A phenylalanine on a helix of the citrate lyase acyl carrier protein from Spirochaetota was the most distinctive residue of this site, ringed by side chains of the starting nanobody.

Target: MEFIKSEAGSLESSDCLVSVEPSENFILEIVSTVDKQFHELIINDIKSTIEKFKNQHGISELPLKVKIEDRGALSFALKARVMTALSRSIKR

Starting nanobody: DVQLVESGGGSVQAGGSLRLSCAASGRSISNAELAWFRQAPGKEREFVVAIIKSEGITSYADSVKGRFTISVDNAKDTVYLQMNSLKPEDTAVYYCAAKVKNPRTGESKDYWGLGTQVTVSS

Structure prediction before any mutation:
């Protein structure tokens, strides 16, 4: 399976920008403007979404760098942006 | 402990409008994160819109932005989805979802409705 560079979402207030690019190893980078007390919840939402994507496509090692720049996205929206960017990264 | 029941689905011609309702019972949804999702046959469930009304935050999927509007009536514990300029691609089962915090434990739980069918004919 080949991958290409992709994005979903925006840097607007209450949104997030998810950027995906090919990489030799899996790299997850998360930057969020919300209070630190919510960071673990955000990280768990992102990680669970990535695992769902891997399971859906039968991928054990993801050769991608995933960067999330969060400006306070809603949980349902955050997960959706991550899934969308990952899906867009699949070369057609 | 939270039950969500969708209604308002049906068949409509392309370009038409429908309004979906999602009635919540069990616990108040006034501070919850609320969402609509949809699932077309043979496809994965996809995000449509989410809202936290108490925070004034709403986020739409790109495919529905400008055509769909979410709203919440806290007095009735009801979430609405106004769908305008409908396209055949909008044909799906629409599900209401709520992320509700348990006041005793502080942990959040996601609740899902059973869905309502929307069919858009060309």
């Amino acid at each position: 399976m080949e991958f290409i560079k992709s994005e979903a979402g925006s840097l607007e207030s209450s949104d997030c920008l998810v950027s995906v690019e090919p990489s030799e190893n899996f790299i997850l980078e998360i930057v969020s403007t919300v209070d630190k007390q919510f960071h673990e919840l955000i990280i768990n939402d992102i990680k669970s979404t990535i695992e769902k994507f891997k399971n859906q496509h039968g991928i054990s090692e993801l050769p991608l760098k995933v960067k999330i720049e969060d400006r306070g996205a809603l949980s349902f929206a955050l997960k959706a942006r991550v899934m969308t960017a990952l899906s867009r990264s699949i070369k057609r | 402990d939270v039950q969500l029941v969708e209604s308002g689905g049906g068949s409509v011609q392309a370009g038409g409008s429908l309004r979906l309702s999602c009635a919540a019972s069990g616990r108040s949804i006034s501070n919850a994160e609320l969402a609509w999702f949809r699932q077309a046959p043979g496809k994965e469930r996809e995000f449509v819109v989410a809202i936290i009304k108490s925070e004034g935050i709403t986020s739409y999927a790109d495919s529905v932005k400008g055509r769909f509007t979410i709203s919440v009536d806290n007095a009735k514990d009801t979430v609405y989805l106004q769908m305008n300029s409908l396209k055949p691609e909008d044909t799906a089962v629409y599900y209401c979802a709520a992320k509700v915090k348990n006041p005793r434990t502080g942990e959040s739980k996601d609740y899902w409705g059973l869905g309502t069918q929307v069919t858009v004919s060309s």

All structures and binding outcomes here were computed, not measured. Numbering runs sequentially along each chain, not by an antibody scheme. Each trial modified the reference, the best design up to that point.

The first trial made Glu55Arg in the binder's CDR2, where the glutamate had no steady contact with the target. With arginine in place, the binder was predicted to outbind the starting design, and it became the reference. Arg55 found no lasting partner either, so the contacts did not explain the gain.

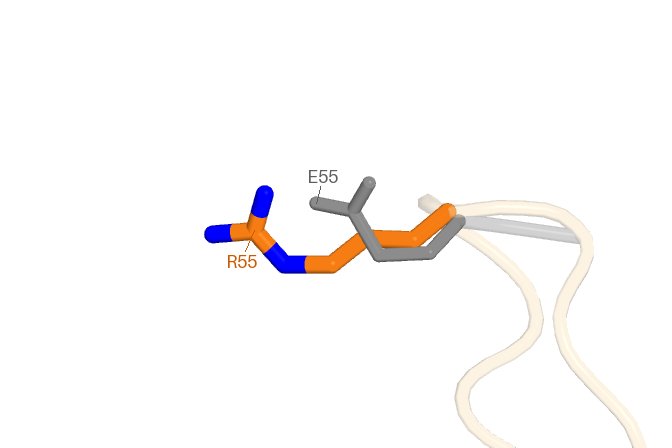
Glu55Arg, with the old side chain gray and the new one orange; target residues, blue in close-ups, are too distant to appear. Only one of the repeated predictions is pictured each time, with dashes for its possible hydrogen bonds; some don't hold up in repeat predictions, and the text doesn't count them.

Glu33Met replaced a CDR1 glutamate that lay against target Leu74, Ser75 and Phe76 and hydrogen-bonded to the backbone of the latter two. Calculations indicated that the change strongly disfavored complex formation, and no reliable pose emerged. Methionine offers packing surface but no carboxylate, so losing the backbone bonds was the likely cause.

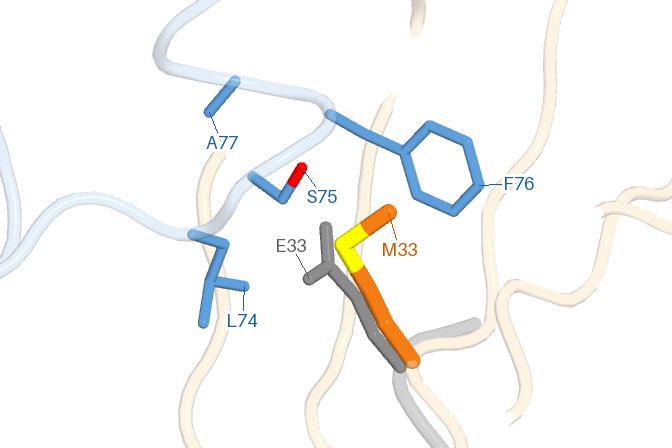
Glu33Met, overlaid on the reference pose, with target Leu74, Ser75 and Phe76.

Ile52Val and Ile57Val shortened two CDR2 side chains that rested on target Leu74, with Ile57 also meeting Ser14. Judged against the reference, the pair conferred greatly improved predicted binding, and both were kept. The valines preserved those contacts, and binder Arg55 gained a hydrogen bond to the backbone of target Gly72. The loop may have settled more snugly, though neither change could be credited alone.

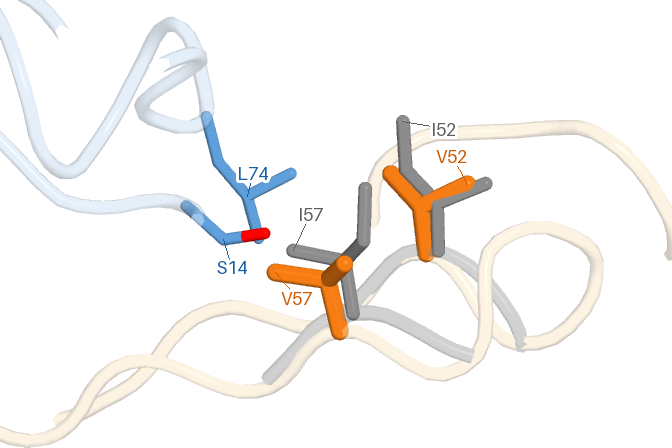
Ile52Val and Ile57Val with target Ser14 and Leu74.

Lys53Ala trimmed a CDR2 lysine that had no stable partner on the target. In this variant, modelled binding was far weaker than in the reference. The alanine made no steady contact, while binder Arg55 lost its bond to target Gly72 and Val57 left Ser14 and Leu74. The lysine may have helped indirectly, by positioning the loop.

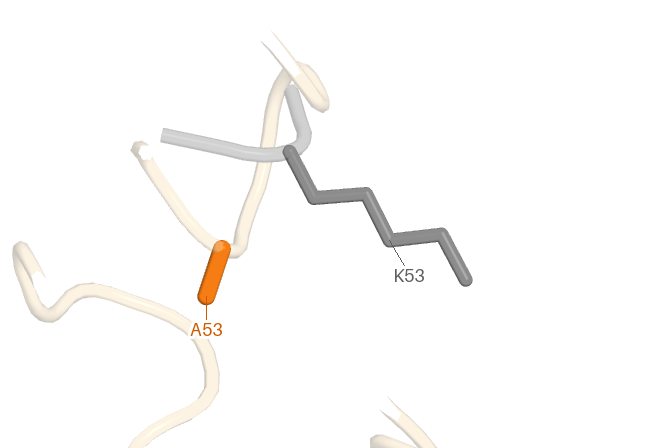
Lys53Ala, with no target residue near enough to draw.

The next trial paired Lys53Ala with Ser108Tyr in CDR3; neither original residue held a steady target contact. This binder was expected to bind far less avidly than the reference. Tyr108 reached target Leu41 and binder Ala50 met Leu74, but the Arg55 and Val57 contacts vanished again. The added packing apparently could not offset the disturbance to CDR2.

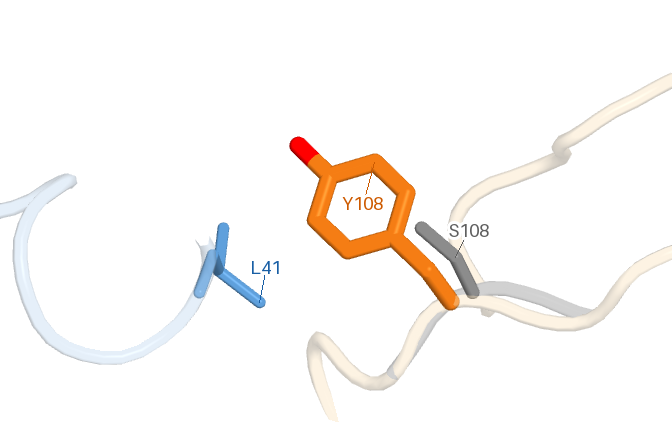
Ser108Tyr with target Leu41.

Ala97Val and Asp110Gly altered two CDR3 residues that both touched target Phe76. Together they seemed to hurt predicted binding badly, leaving the binder's placement uncertain. Valine may have crowded the ring, or glycine may have removed support and loosened the loop.

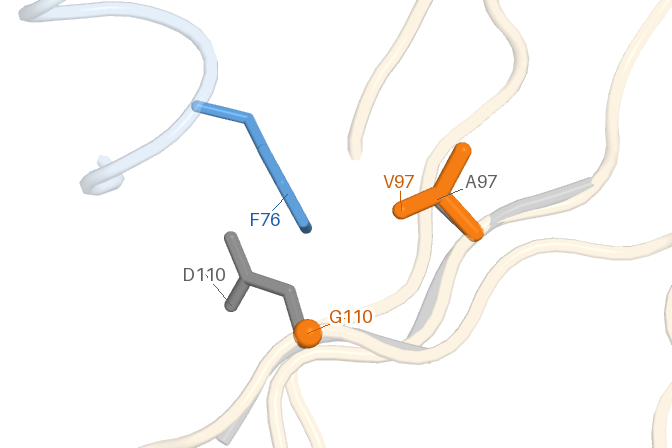
Ala97Val and Asp110Gly, overlaid on the reference pose, with target Phe76.

Ala98Val enlarged a CDR3 residue that only grazed target Phe76. With valine in place, the binder appeared roughly to match the reference in the predictions, and the change was not kept. Val98 also just brushed the ring, suggesting that its extra bulk lay outside the interface.

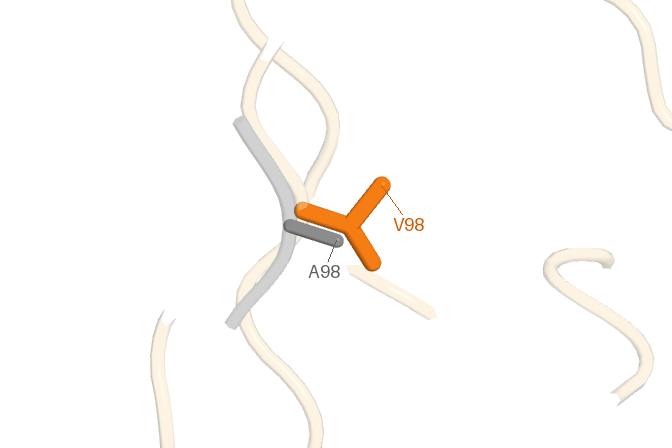
Ala98Val, with no target residue near enough to draw.

Arg55Met and Ala97Ser changed the binder arginine bonded to target Gly72 and the alanine beside Phe76. The calculations indicated that this combination heavily disfavored complex formation, and gave no dependable pose. Methionine cannot donate arginine's hydrogen bond, and serine would put a hydroxyl beside a nonpolar ring; either could have been responsible.

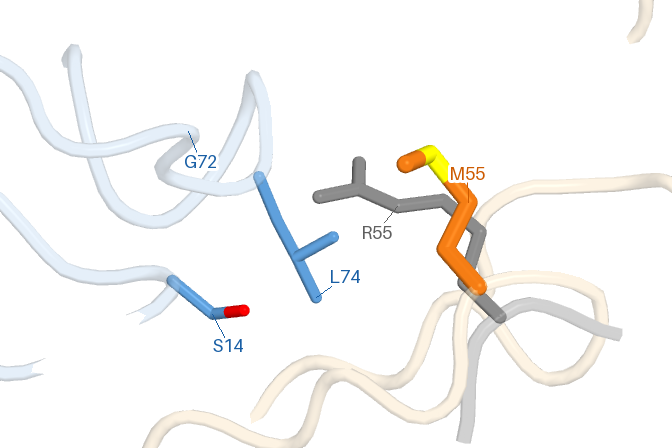
Arg55Met, overlaid on the reference pose, with target Ser14, Gly72 and Leu74.

Ala35Val in CDR1 and Ala97Ile in CDR3 enlarged two residues lining the binder's pocket for target Phe76. Against the reference, they conferred sharply diminished predicted binding. The complex could not be modelled with confidence, plausibly because the branched side chains took up space the ring needed.

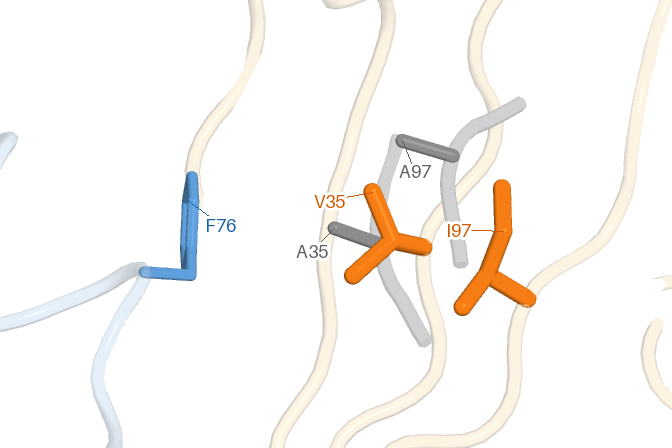
Ala35Val and Ala97Ile with target Phe76.

Val57Leu and Asp110Glu each lengthened a binder side chain, the valine having touched target Ser14 and Leu74, the aspartate Phe76. In this variant, computed binding was much weaker than in the reference. Glu110 kept Phe76 and formed a salt bridge with target Lys79, binder Lys99 hydrogen-bonded to Ser75, and Ala50 met Leu74. However, Leu57 retained only Leu74, and Arg55 lost Gly72. The CDR2 losses probably outweighed the gains.

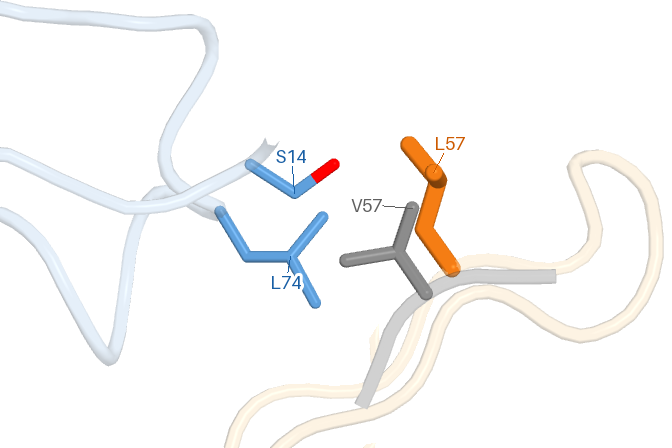
Val57Leu with target Ser14 and Leu74.

Val57Gln put a longer, polar side chain in place of the same valine on target Ser14 and Leu74. The binder was predicted to bind much less avidly than the reference. Gln57 held Leu74, but the Ser14 contact and Arg55's bond to Gly72 were lost, while binder Ala50 gained Leu74 and Asp110 bridged to target Lys79. The resemblance to the leucine variant suggested that position 57 needed a compact shape.

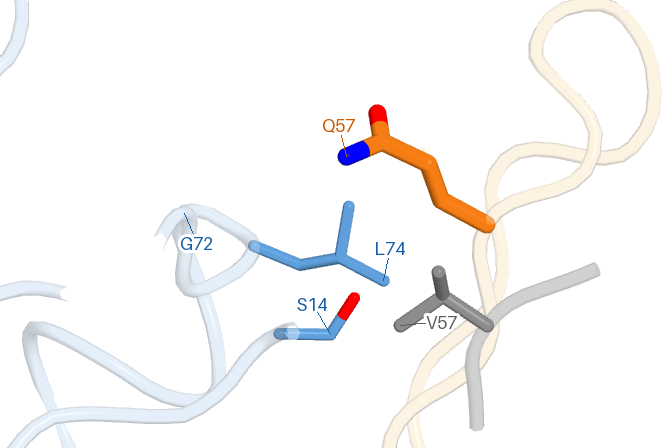
Val57Gln with target Ser14, Gly72 and Leu74.

Val52Met changed a CDR2 residue lying on target Leu74, and Lys101Arg a CDR3 residue without a steady contact. The pair seemed to help predicted binding, and became the new reference. Met52 stayed on Leu74, while Arg101 skimmed target Leu41. Flexible methionine may have fitted the leucine better, but the two contributions were not separated.

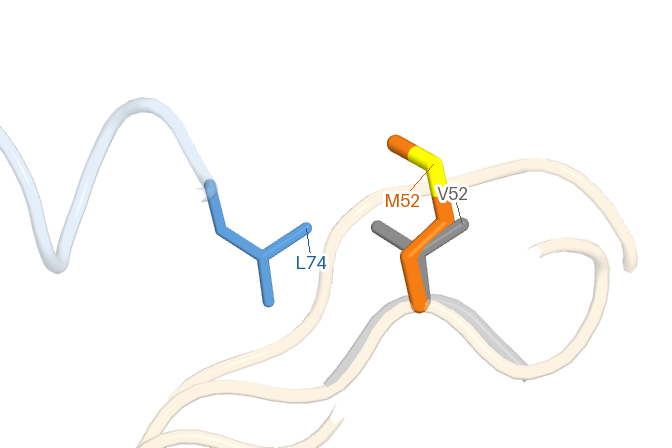
Val52Met with target Leu74.

Arg55Ser and Arg101Trp replaced two binder arginines, one bonded to target Gly72 and the other brushing Leu41. With these in place, the binder appeared to underperform the reference in the calculations. Trp101 lay against target Ser75, but Ser55 had no steady partner, binder Val57 lost Ser14, and framework Glu44 lost its contact with target Gln56. Serine was probably too short to reach Gly72, though tryptophan may have shared the blame.

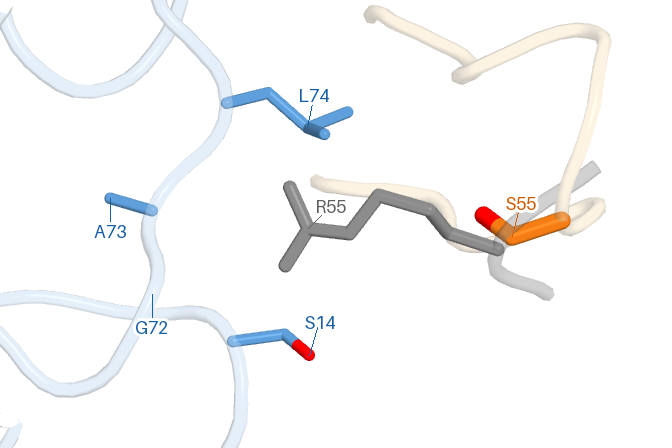
Arg55Ser with target Ser14, Gly72, Ala73 and Leu74.

Ser59Tyr enlarged a CDR2 residue in glancing contact with target Ser14, Ala77 and Arg81, while Gly106Leu replaced a CDR3 glycine that grazed Leu41. Calculations indicated that the pair strongly disfavored complex formation. No trustworthy pose remained to explain why; tyrosine may have lacked room, or CDR3 may have needed glycine's flexibility.

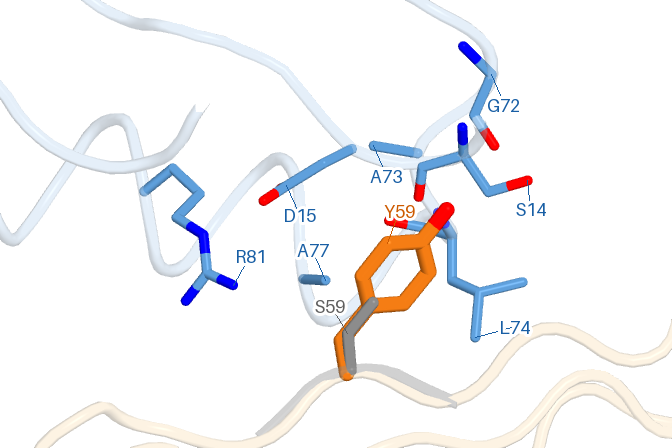
Ser59Tyr, overlaid on the reference pose, with target residues including Ser14, Ala77 and Arg81.

Ala50Trp and Arg101Tyr introduced aromatic rings where the binder's alanine had lightly touched target Leu74 and Phe76, and its arginine Leu41. Judged against the reference, they conferred far poorer predicted binding, with no settled pose. Tryptophan so near the Phe76 pocket could have obstructed it, although that change was not tested alone.

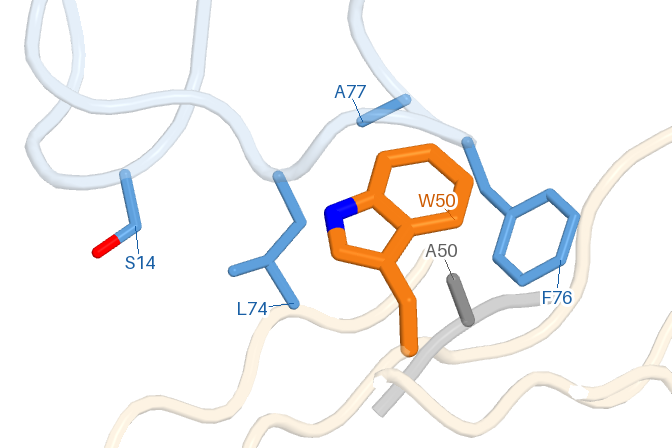
Ala50Trp with target Ser14, Leu74, Phe76 and Ala77.

Glu33Ser placed a small polar residue where the binder's glutamate had lain along target Leu74 to Phe76 and bonded to the backbone. In this variant, predicted binding was far weaker than in the reference, and the pose was unresolved. Together with Glu33Met, this implied that neither length nor polarity alone could replace a carboxylate able to reach that backbone.

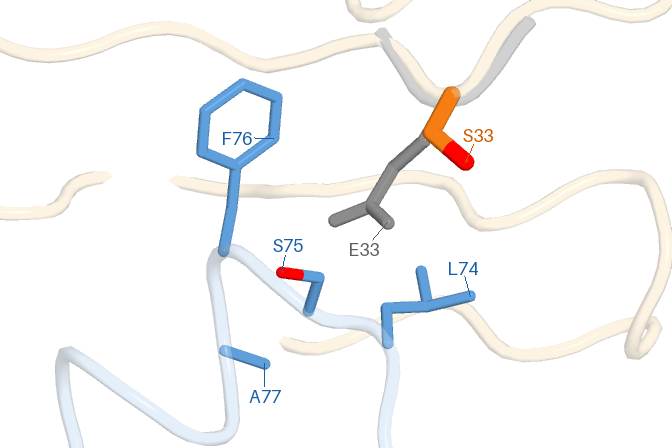
Glu33Ser, overlaid on the reference pose, with target Leu74, Ser75 and Phe76.

The best design overall carried Ile52Met, Glu55Arg, Ile57Val and Lys101Arg relative to the start. It was predicted to bind far better than the starting nanobody, with a confidently modelled interface.

Final nanobody: DVQLVESGGGSVQAGGSLRLSCAASGRSISNAELAWFRQAPGKEREFVVAIMKSRGVTSYADSVKGRFTISVDNAKDTVYLQMNSLKPEDTAVYYCAAKVRNPRTGESKDYWGLGTQVTVSS

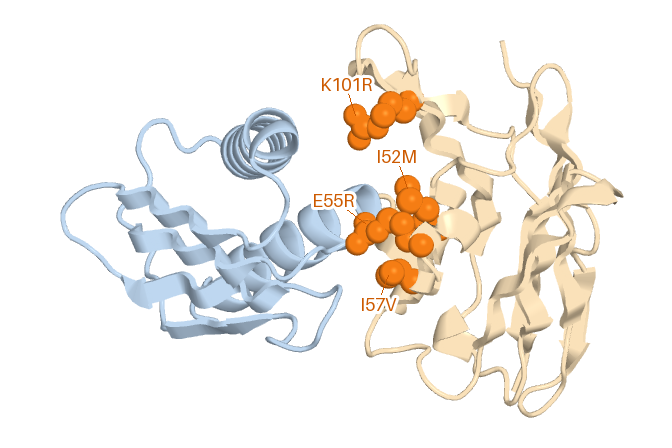
The final complex, with the target pale blue, the binder pale orange and side chains differing from the start as orange spheres.

The predictions favored a binder that enclosed target Phe76 without crowding it. Binder Ala35 and Ala97 left room for the ring, while Phe37, Phe47, Lys99 and Asp110 completed its surroundings and Glu33 secured the backbone of target Ser75 and Phe76. In CDR2, the favored arrangement was a hydrophobic residue at 52 against target Leu74, compact valine at 57 against Ser14 and Leu74, and arginine at 55 reaching Gly72, with Lys53 retained as apparent support. Binder Tyr60's backbone bond to target Arg81 and Asp62's salt bridge to Arg88 extended the final interface, but went untested.

The predictions argued against replacing binder Glu33 or Lys53, or putting leucine or glutamine at 57. Added bulk at 35, 50, 59 or 97 also looked risky, though that evidence came only from paired changes. New contacts with target Leu41 or Lys79 never made up for a looser modelled hold on Ser14 and Gly72.